Biochemist: The target is an S-adenosyl-l-methionine hydroxide adenosyltransferase C-terminal domain-containing protein from an Elusimicrobiota bacterium, possibly just one domain of it.

Target: MTLQNFSYEIKKLGNKKIVVGKYLFSDSFGNIITSLPEEVLNKNKIERYYLTICYKNKPMFKAKIKKCYADVKEKEFLAYVNSIGYIEVAINKANAYEFLKNKIDLTSSEFWLVYE

Starting minibinder: MTKEERKKYYEVGFAVGQILLENPNGLEQAKELLDKNGYELVDFEEPENPEEDLLSVKFQFKKKKQ

Here is the predicted structure of the unmutated complex.
Amino acid sequence: MTLQNFSYEIKKLGNKKIVVGKYLFSDSFGNIITSLPEEVLNKNKIERYYLTICYKNKPMFKAKIKKCYADVKEKEFLAYVNSIGYIEVAINKANAYEFLKNKIDLTSSEFWLVYE
Amino acid sequence: MTKEERKKYYEVGFAVGQILLENPNGLEQAKELLDKNGYELVDFEEPENPEEDLLSVKFQFKKKKQ
């Protein structure tokens, strides 16, 4: 392993503390894997977090953080920690990548993990 | 990287970021915290303020060689 540099970006907006993640890739189901690792979450306070998908510094879509992968209304955004320890974004019973690719440029978008 | 190392990386990174955001002389304090934890600062970019209340810092650090 040769990972030597750690890159970090945080923001503050009023009382909100934000850790900035990036798009890494989409899986075969169209779920979006972000660069935000599970370690940025205080797992005792999950209800205090939400994820905002931002494009050109505008909040475009909002996802609640869920402890369980599956408990969401149809066509709602959700976010959760995936099996490799990263925050993943999905739309219940829909393809998040296909929905998003026609509205924003994912590679220039940011994933704001907001704590309030 | 181990799970413990990843946890340390993110805890240290968050603390450094808060110092840089909240203190006018934060760069020296940030360097001291990184050094104490076995890291060194590689790059630092101060926020432009596109909105009145939005503050941002972006930085990189790495493990020091022994």
């Amino acid at each position: 392993m040769t990972l030597q540099n750690f890159s970090y970006e945080i923001k503050k907006l009023g009382n909100k503390k934000i850790v900035v993640g990036k798009y890494l890739f989409s899986d075969s189901f169209g779920n979006i894997i972000t660069s935000l690792p599970e370690e940025v979450l205080n797992k005792n306070k999950i209800e205090r977090y939400y994820l905002t998908i931002c494009y050109k510094n505008k909040p475009m879509f909002k996802a609640k953080i869920k402890k369980c992968y599956a408990d969401v209304k149809e066509k709602e955004f959700l976010a959760y920690v995936n099996s490799i320890g990263y925050i993943e974004v999905a739309i219940n019973k829909a393809n998040a990548y296909e929905f998003l690719k026609n509205k924003i440029d994912l590679t220039s978008s940011e994933f704001w993990l907001v704590y309030e | 990287m181990t799970k413990e190392e990843r946890k340390k990386y993110y805890e240290v990174g968050f603390a450094v970021g808060q110092i840089l955001l909240e203190n006018p002389n934060g760069l020296e304090q940030a360097k001291e915290l990184l050094d104490k934890n076995g890291y060194e600062l590689v790059d630092f970019e101060e926020p432009e303020n596109p909105e009145e209340d939005l503050l941002s810092v972006k930085f990189q650090f790495k493990k020091k060689k022994q």

How do they sit together?

Structural biologist: All structures here, and the effect of every change, are computed rather than measured. The binder's second strand pairs with a target strand, making backbone hydrogen bonds to the target's Phe6, Tyr8, Ile10 and Lys12. The binder's first helix lies alongside, reaching the target's Pro37, Glu39 and Val40.

Biochemist: What does Y9L+F61Q do?

Structural biologist: The binder's Tyr9 and Phe61 both rest against the target's Phe6. Tyr9 also hydrogen-bonds to the target's Ser7 backbone, and Phe61 joins the strand pairing. Predicted affinity falls sharply, and no reliable pose emerges. Removing both rings may leave Phe6 poorly covered, but the two effects can't be separated.

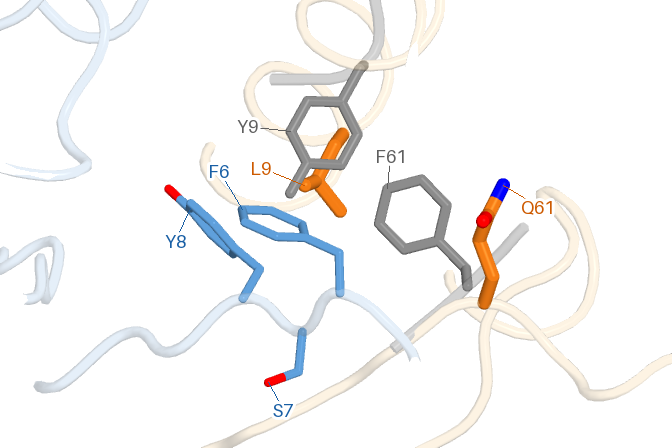
Y9L+F61Q beside the target's Phe6, Ser7 and Tyr8, with old side chains gray, new ones orange and target residues blue. Dashes in these pictures mark polar contacts in a single prediction; a bond that most other predictions lack is treated as absent in the text.

Biochemist: And F14I+F61I?

Structural biologist: Phe14, on the binder's helix, only grazes the target's Tyr8, Ile10 and Lys17, while Phe61 lies against its Phe6. Predicted affinity increases, making this the current lead. Ile14 packs against the target's Val19 and Val40, and Ile61 keeps the backbone bond while leaning on the target's Tyr8. The binder's Asp53 adds a backbone bond to the target's Gly14, though a few other contacts lapse. Compact hydrophobic side chains probably fit better, but neither change can take the credit alone.

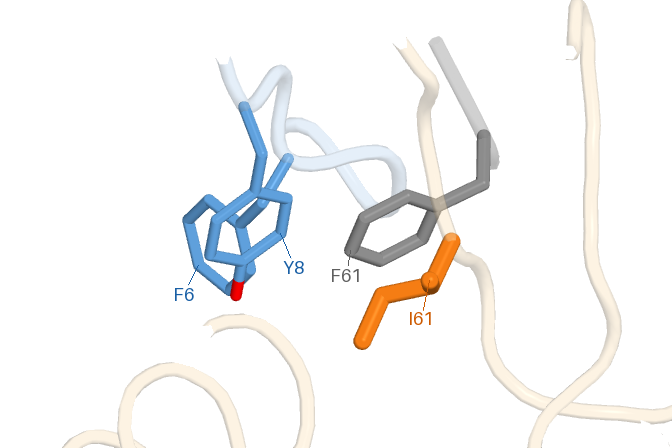
F61I with the target's Phe6 and Tyr8.

Biochemist: What about V57F?

Structural biologist: The binder's Val57 pairs with the target's Ile10 through its backbone. The variant is a poorer predicted binder. That bond survives, but the binder's Met1, Arg6 and Tyr10 lose packing against the target, suggesting that the bulky ring displaces the helix.

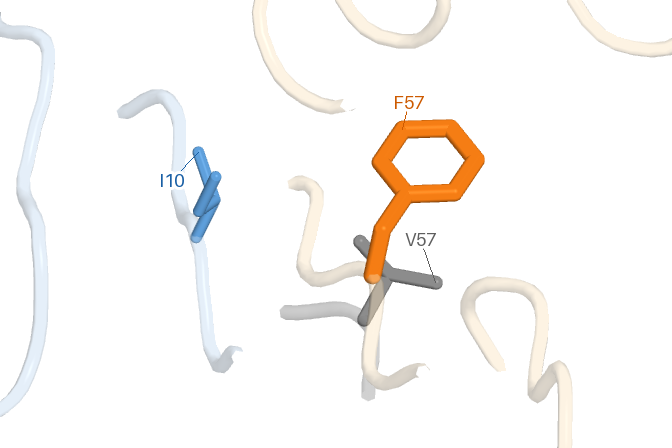
V57F beside the target's Ile10.

Biochemist: How does R6S+F59P fare?

Structural biologist: The binder's Arg6 forms a salt bridge with the target's Glu39. Its Phe59 pairs with the target's Tyr8 and packs against both Tyr8 and Ile10. Predicted affinity decreases, and the binder docks differently. Ser6 has no lasting contact, while Pro59 sits by the target's Tyr23 and Ser26. Proline lacks the amide hydrogen used in strand pairing, a plausible cause, although the salt bridge goes too.

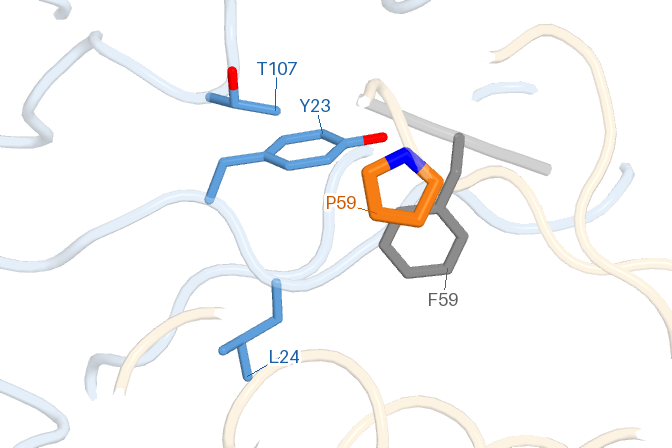
F59P in an overlay with the target's Tyr23, Leu24 and Thr107.

Biochemist: What happens with N49K?

Structural biologist: Asn49 is in a binder loop and has no persistent contact with the target. Predicted affinity rises, and this becomes the current lead, retaining both isoleucines. Lys49 has no persistent contact either, so the interface doesn't explain the gain.

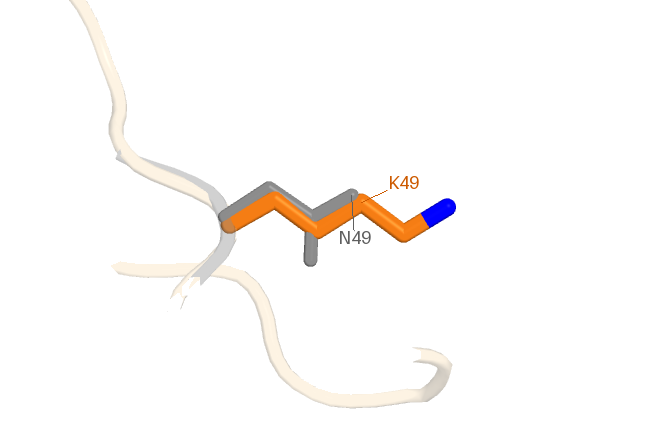
N49K, with no target residue close enough to draw.

Biochemist: And R6M?

Structural biologist: The binder's Arg6 packs against the target's Glu39 as well as pairing with its charge. Predicted affinity is about the same, so the lead stays. Met6 keeps the packing without the salt bridge, while the binder's Lys3 forms one with the target's Glu38. Either the original bridge matters little or the new one compensates.

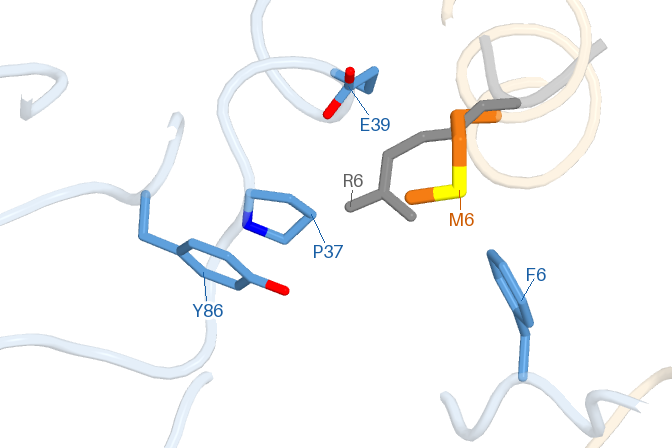
R6M among the target's Phe6, Pro37, Glu39 and Tyr86.

Biochemist: What does L55P do?

Structural biologist: Leu55, early in the binder's second strand, makes a backbone bond with the target's Lys12. Here predicted affinity falls. Pro55 keeps a bond to Lys12 and some packing appears elsewhere, but the binder's Ser56 and Gln60 lose hydrogen bonds to the target's Lys11 and Asn5, respectively. Proline's rigid ring may distort the strand.

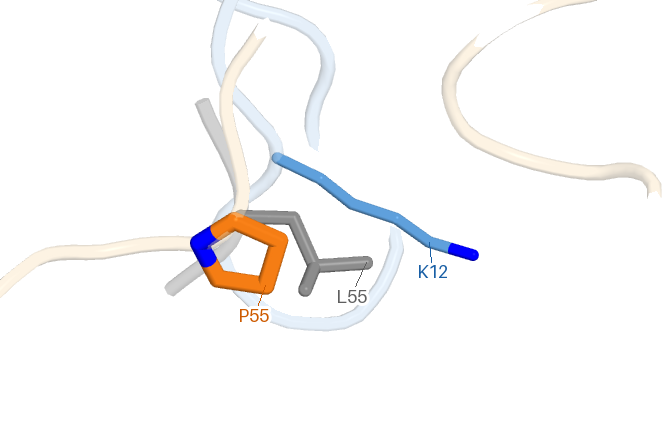
L55P next to the target's Lys12.

Biochemist: How about Y9M?

Structural biologist: In the current lead, the binder's Tyr9 packs against the target's Phe6 and makes a hydrogen bond with its Tyr8 involving the backbone. The variant is a better predicted binder and takes over as lead. Met9 makes the same contacts, so they offer no explanation. A flexible hydrophobic chain may simply settle against Phe6 more easily.

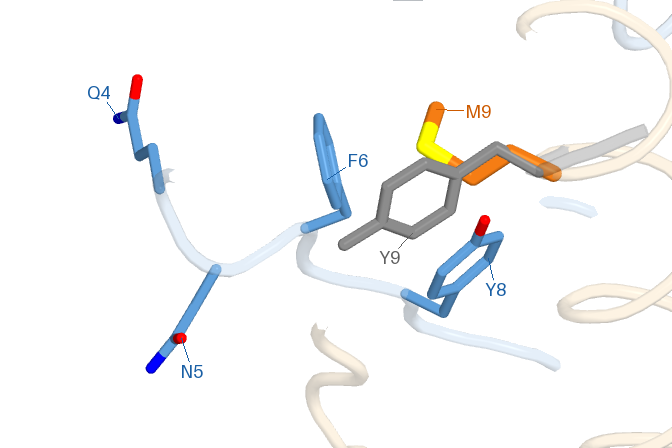
Y9M with the target's Gln4, Asn5, Phe6 and Tyr8.

Biochemist: And L55A+Q60D?

Structural biologist: The binder's Leu55 has its backbone bond to the target's Lys12. Its Gln60 hydrogen-bonds to the target's Asn5 and Ser7 and packs against those and Phe6. Predicted affinity hardly moves, and neither change is kept. Ala55 preserves the backbone bond, and Asp60 keeps both hydrogen bonds, losing only the Asn5 packing. Smaller side chains seem adequate while those bonds persist.

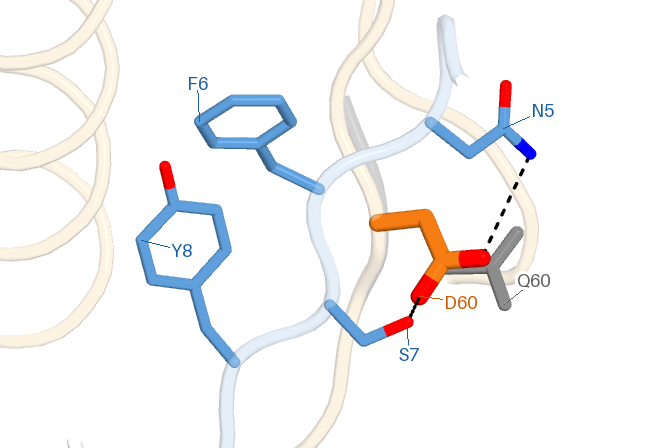
Q60D alongside the target's Asn5, Phe6, Ser7 and Tyr8.

Biochemist: What comes of M9E+I61Q?

Structural biologist: The binder's Met9 covers the target's Phe6, and its Ile61 pairs with that residue's backbone while packing against the target's Tyr8. Predicted affinity decreases steeply, with no dependable pose. Polar groups probably suit this aromatic patch badly. Both variants containing Gln61 lose the pose, but both also alter binder position 9, so glutamine alone can't be blamed.

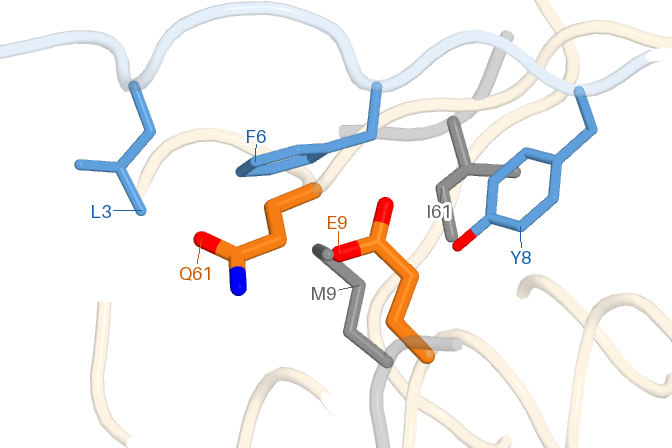
M9E+I61Q in an overlay with the target's Leu3, Phe6 and Tyr8.

Biochemist: What about L55T?

Structural biologist: The binder's Leu55 again starts with just its backbone bond to the target's Lys12. This is a poorer predicted binder, with a different pose in which Thr55 merely brushes the target's Lys22. Threonine usually suits strands, and alanine was tolerated alongside Q60D, so the contacts give no clear reason.

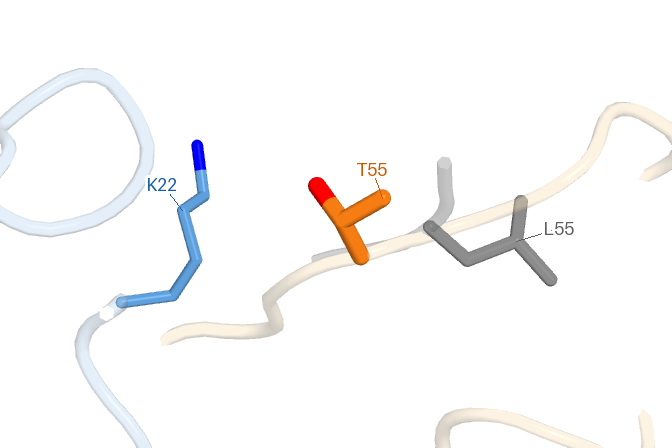
L55T in an overlay with the target's Lys22.

Biochemist: And F59N?

Structural biologist: The binder's Phe59 sits midway along the paired strand, its ring against the target's Tyr8 and Ile10. Predicted affinity falls a long way, and the binder has no well-defined placement. This change stands alone, so it shows the position's importance more clearly than the proline pair did. Small, polar asparagine probably can't replace the hydrophobic packing, and it favors strands less.

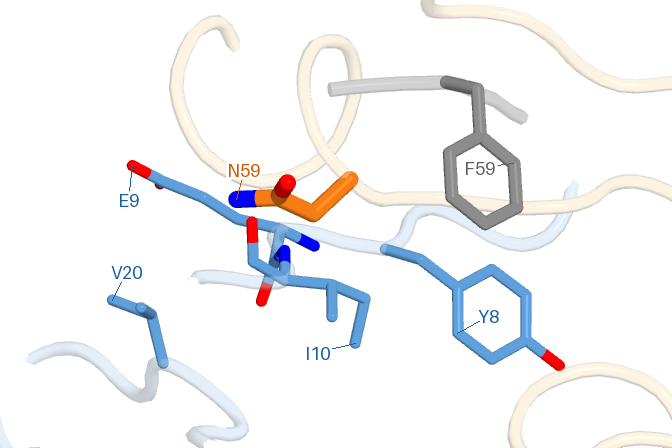
F59N in an overlay with the target's Tyr8, Glu9, Ile10 and Val20.

Biochemist: How does K58R do?

Structural biologist: The binder's Lys58 lies against the target's Glu9. Predicted affinity is essentially unchanged, and lysine stays. Arg58 adds a salt bridge to Glu9 but also approaches the target's positively charged Lys22, so attraction and repulsion may cancel.

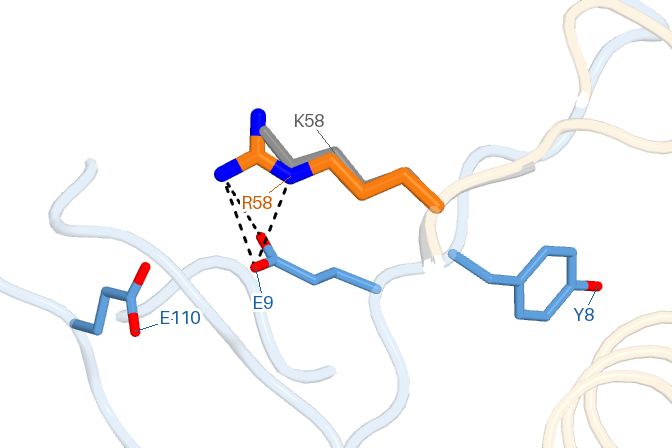
K58R near the target's Tyr8, Glu9 and Glu110.

Biochemist: What does I14L do?

Structural biologist: The binder's Ile14 nestles against the target's Val19 and Val40. With leucine, predicted affinity decreases. Leu14 still touches Val40 but trades Val19 for the target's Tyr8. The two side chains are isomers, so shape is the likely difference: isoleucine reaches both valines, which neither leucine nor the original phenylalanine does.

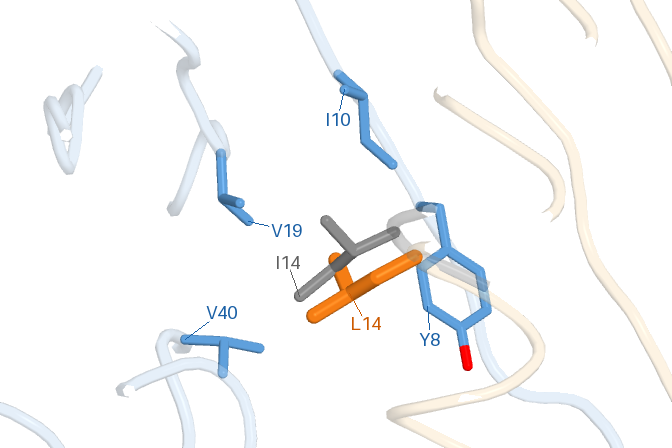
I14L among the target's Tyr8, Ile10, Val19 and Val40.

Biochemist: And K63R?

Structural biologist: Lys63, at the far end of the binder's second strand, has no regular partner on the target. Predicted affinity holds level, so the lead is unchanged. Arg63 only skims the target's Gln4, as might be expected of a conservative swap at the interface's edge.

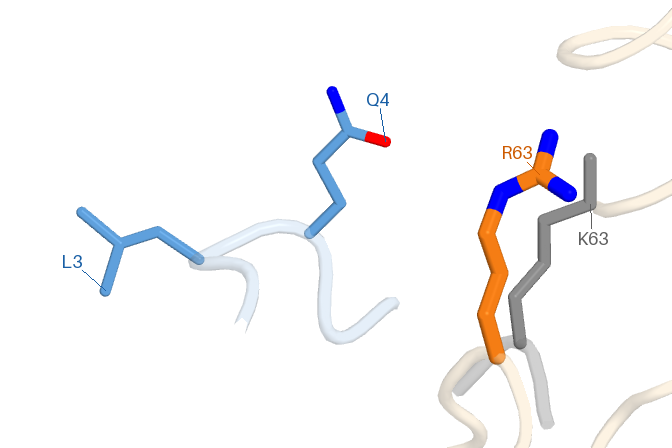
K63R near the target's Leu3 and Gln4.

Biochemist: What happens with L54D?

Structural biologist: Leu54, at the start of that binder strand, packs against the target's Lys11, Leu13 and Trp112. The result is a much poorer predicted binder. Asp54 touches only Leu13, and the binder's Ser56 loses its hydrogen bond to Lys11. Despite that nearby lysine, the site appears to want a hydrophobic group, and aspartate is short and costly to strip of water.

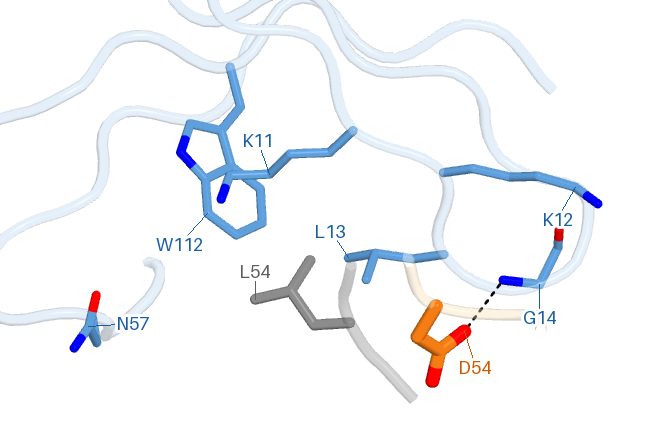
L54D with the target's Lys11, Leu13, Trp112 and their neighbors.

Biochemist: How about Y10L?

Structural biologist: Tyr10, on the binder's helix, spans the target's Tyr8, Pro37, Glu39 and Val40. Predicted affinity falls and the binder shifts to another pose, with Leu10 against the target's Ile33, Asn82 and Ile84. Leucine is probably too small to bridge the target's strand and helix as the ring does.

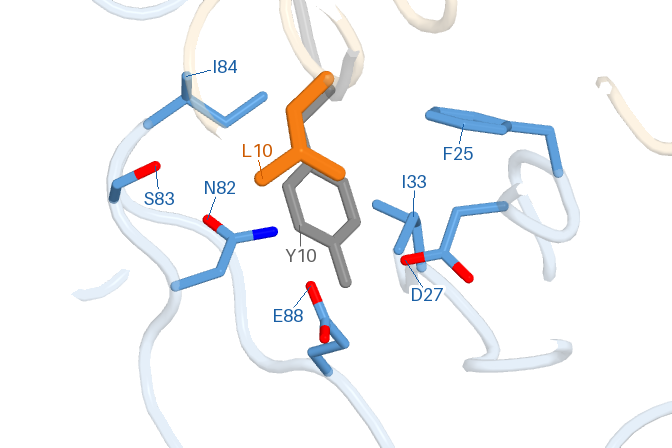
Y10L in an overlay with the target's Ile33, Asn82, Ile84 and surrounding residues.

Biochemist: Which design comes out best overall?

Structural biologist: The one carrying Y9M+F14I+N49K+F61I. It is a far better predicted binder than the start, with a confidently modelled interface.

Its sequence: MTKEERKKMYEVGIAVGQILLENPNGLEQAKELLDKNGYELVDFEEPEKPEEDLLSVKFQIKKKKQ

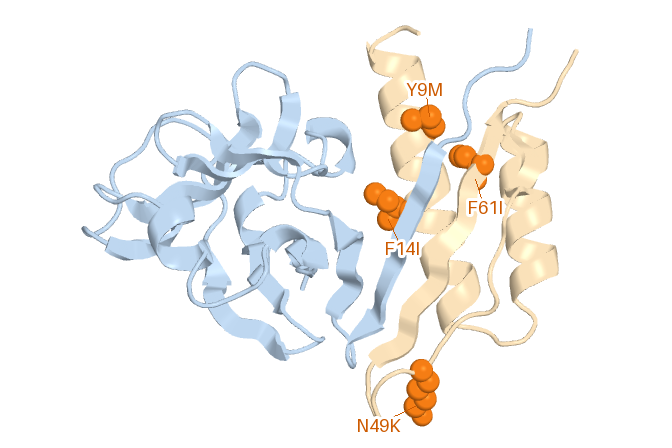
The whole final complex, with the target pale blue, the binder pale orange and the side chains that differ from the start as orange spheres.

Biochemist: So what does this target want from a binder?

Structural biologist: The predictions favor a strand paired along the target from Phe6 to Gly14, backed by well-fitted hydrophobic side chains. On the binder's strand, that means leucine at 54 against the target's Leu13 and Trp112, a compact valine at 57, and phenylalanine at 59 over the target's Tyr8 and Ile10. Isoleucine fits at 61, though it was never tested alone. On the binder's helix, they favor methionine at 9 against the target's Phe6, tyrosine at 10 reaching its Pro37 and Val40, and isoleucine at 14 touching its Val19 and Val40. Lysine at binder position 49 helps for no evident reason.

Binder positions 6, 58, 60 and 63 appear more forgiving, and an added salt bridge need not raise predicted affinity. The predictions argue against proline in the paired strand, threonine at 55, extra bulk at 57, leucine at 10 or 14, and above all polar or charged side chains at 54, at 59, or at 9 and 61 together.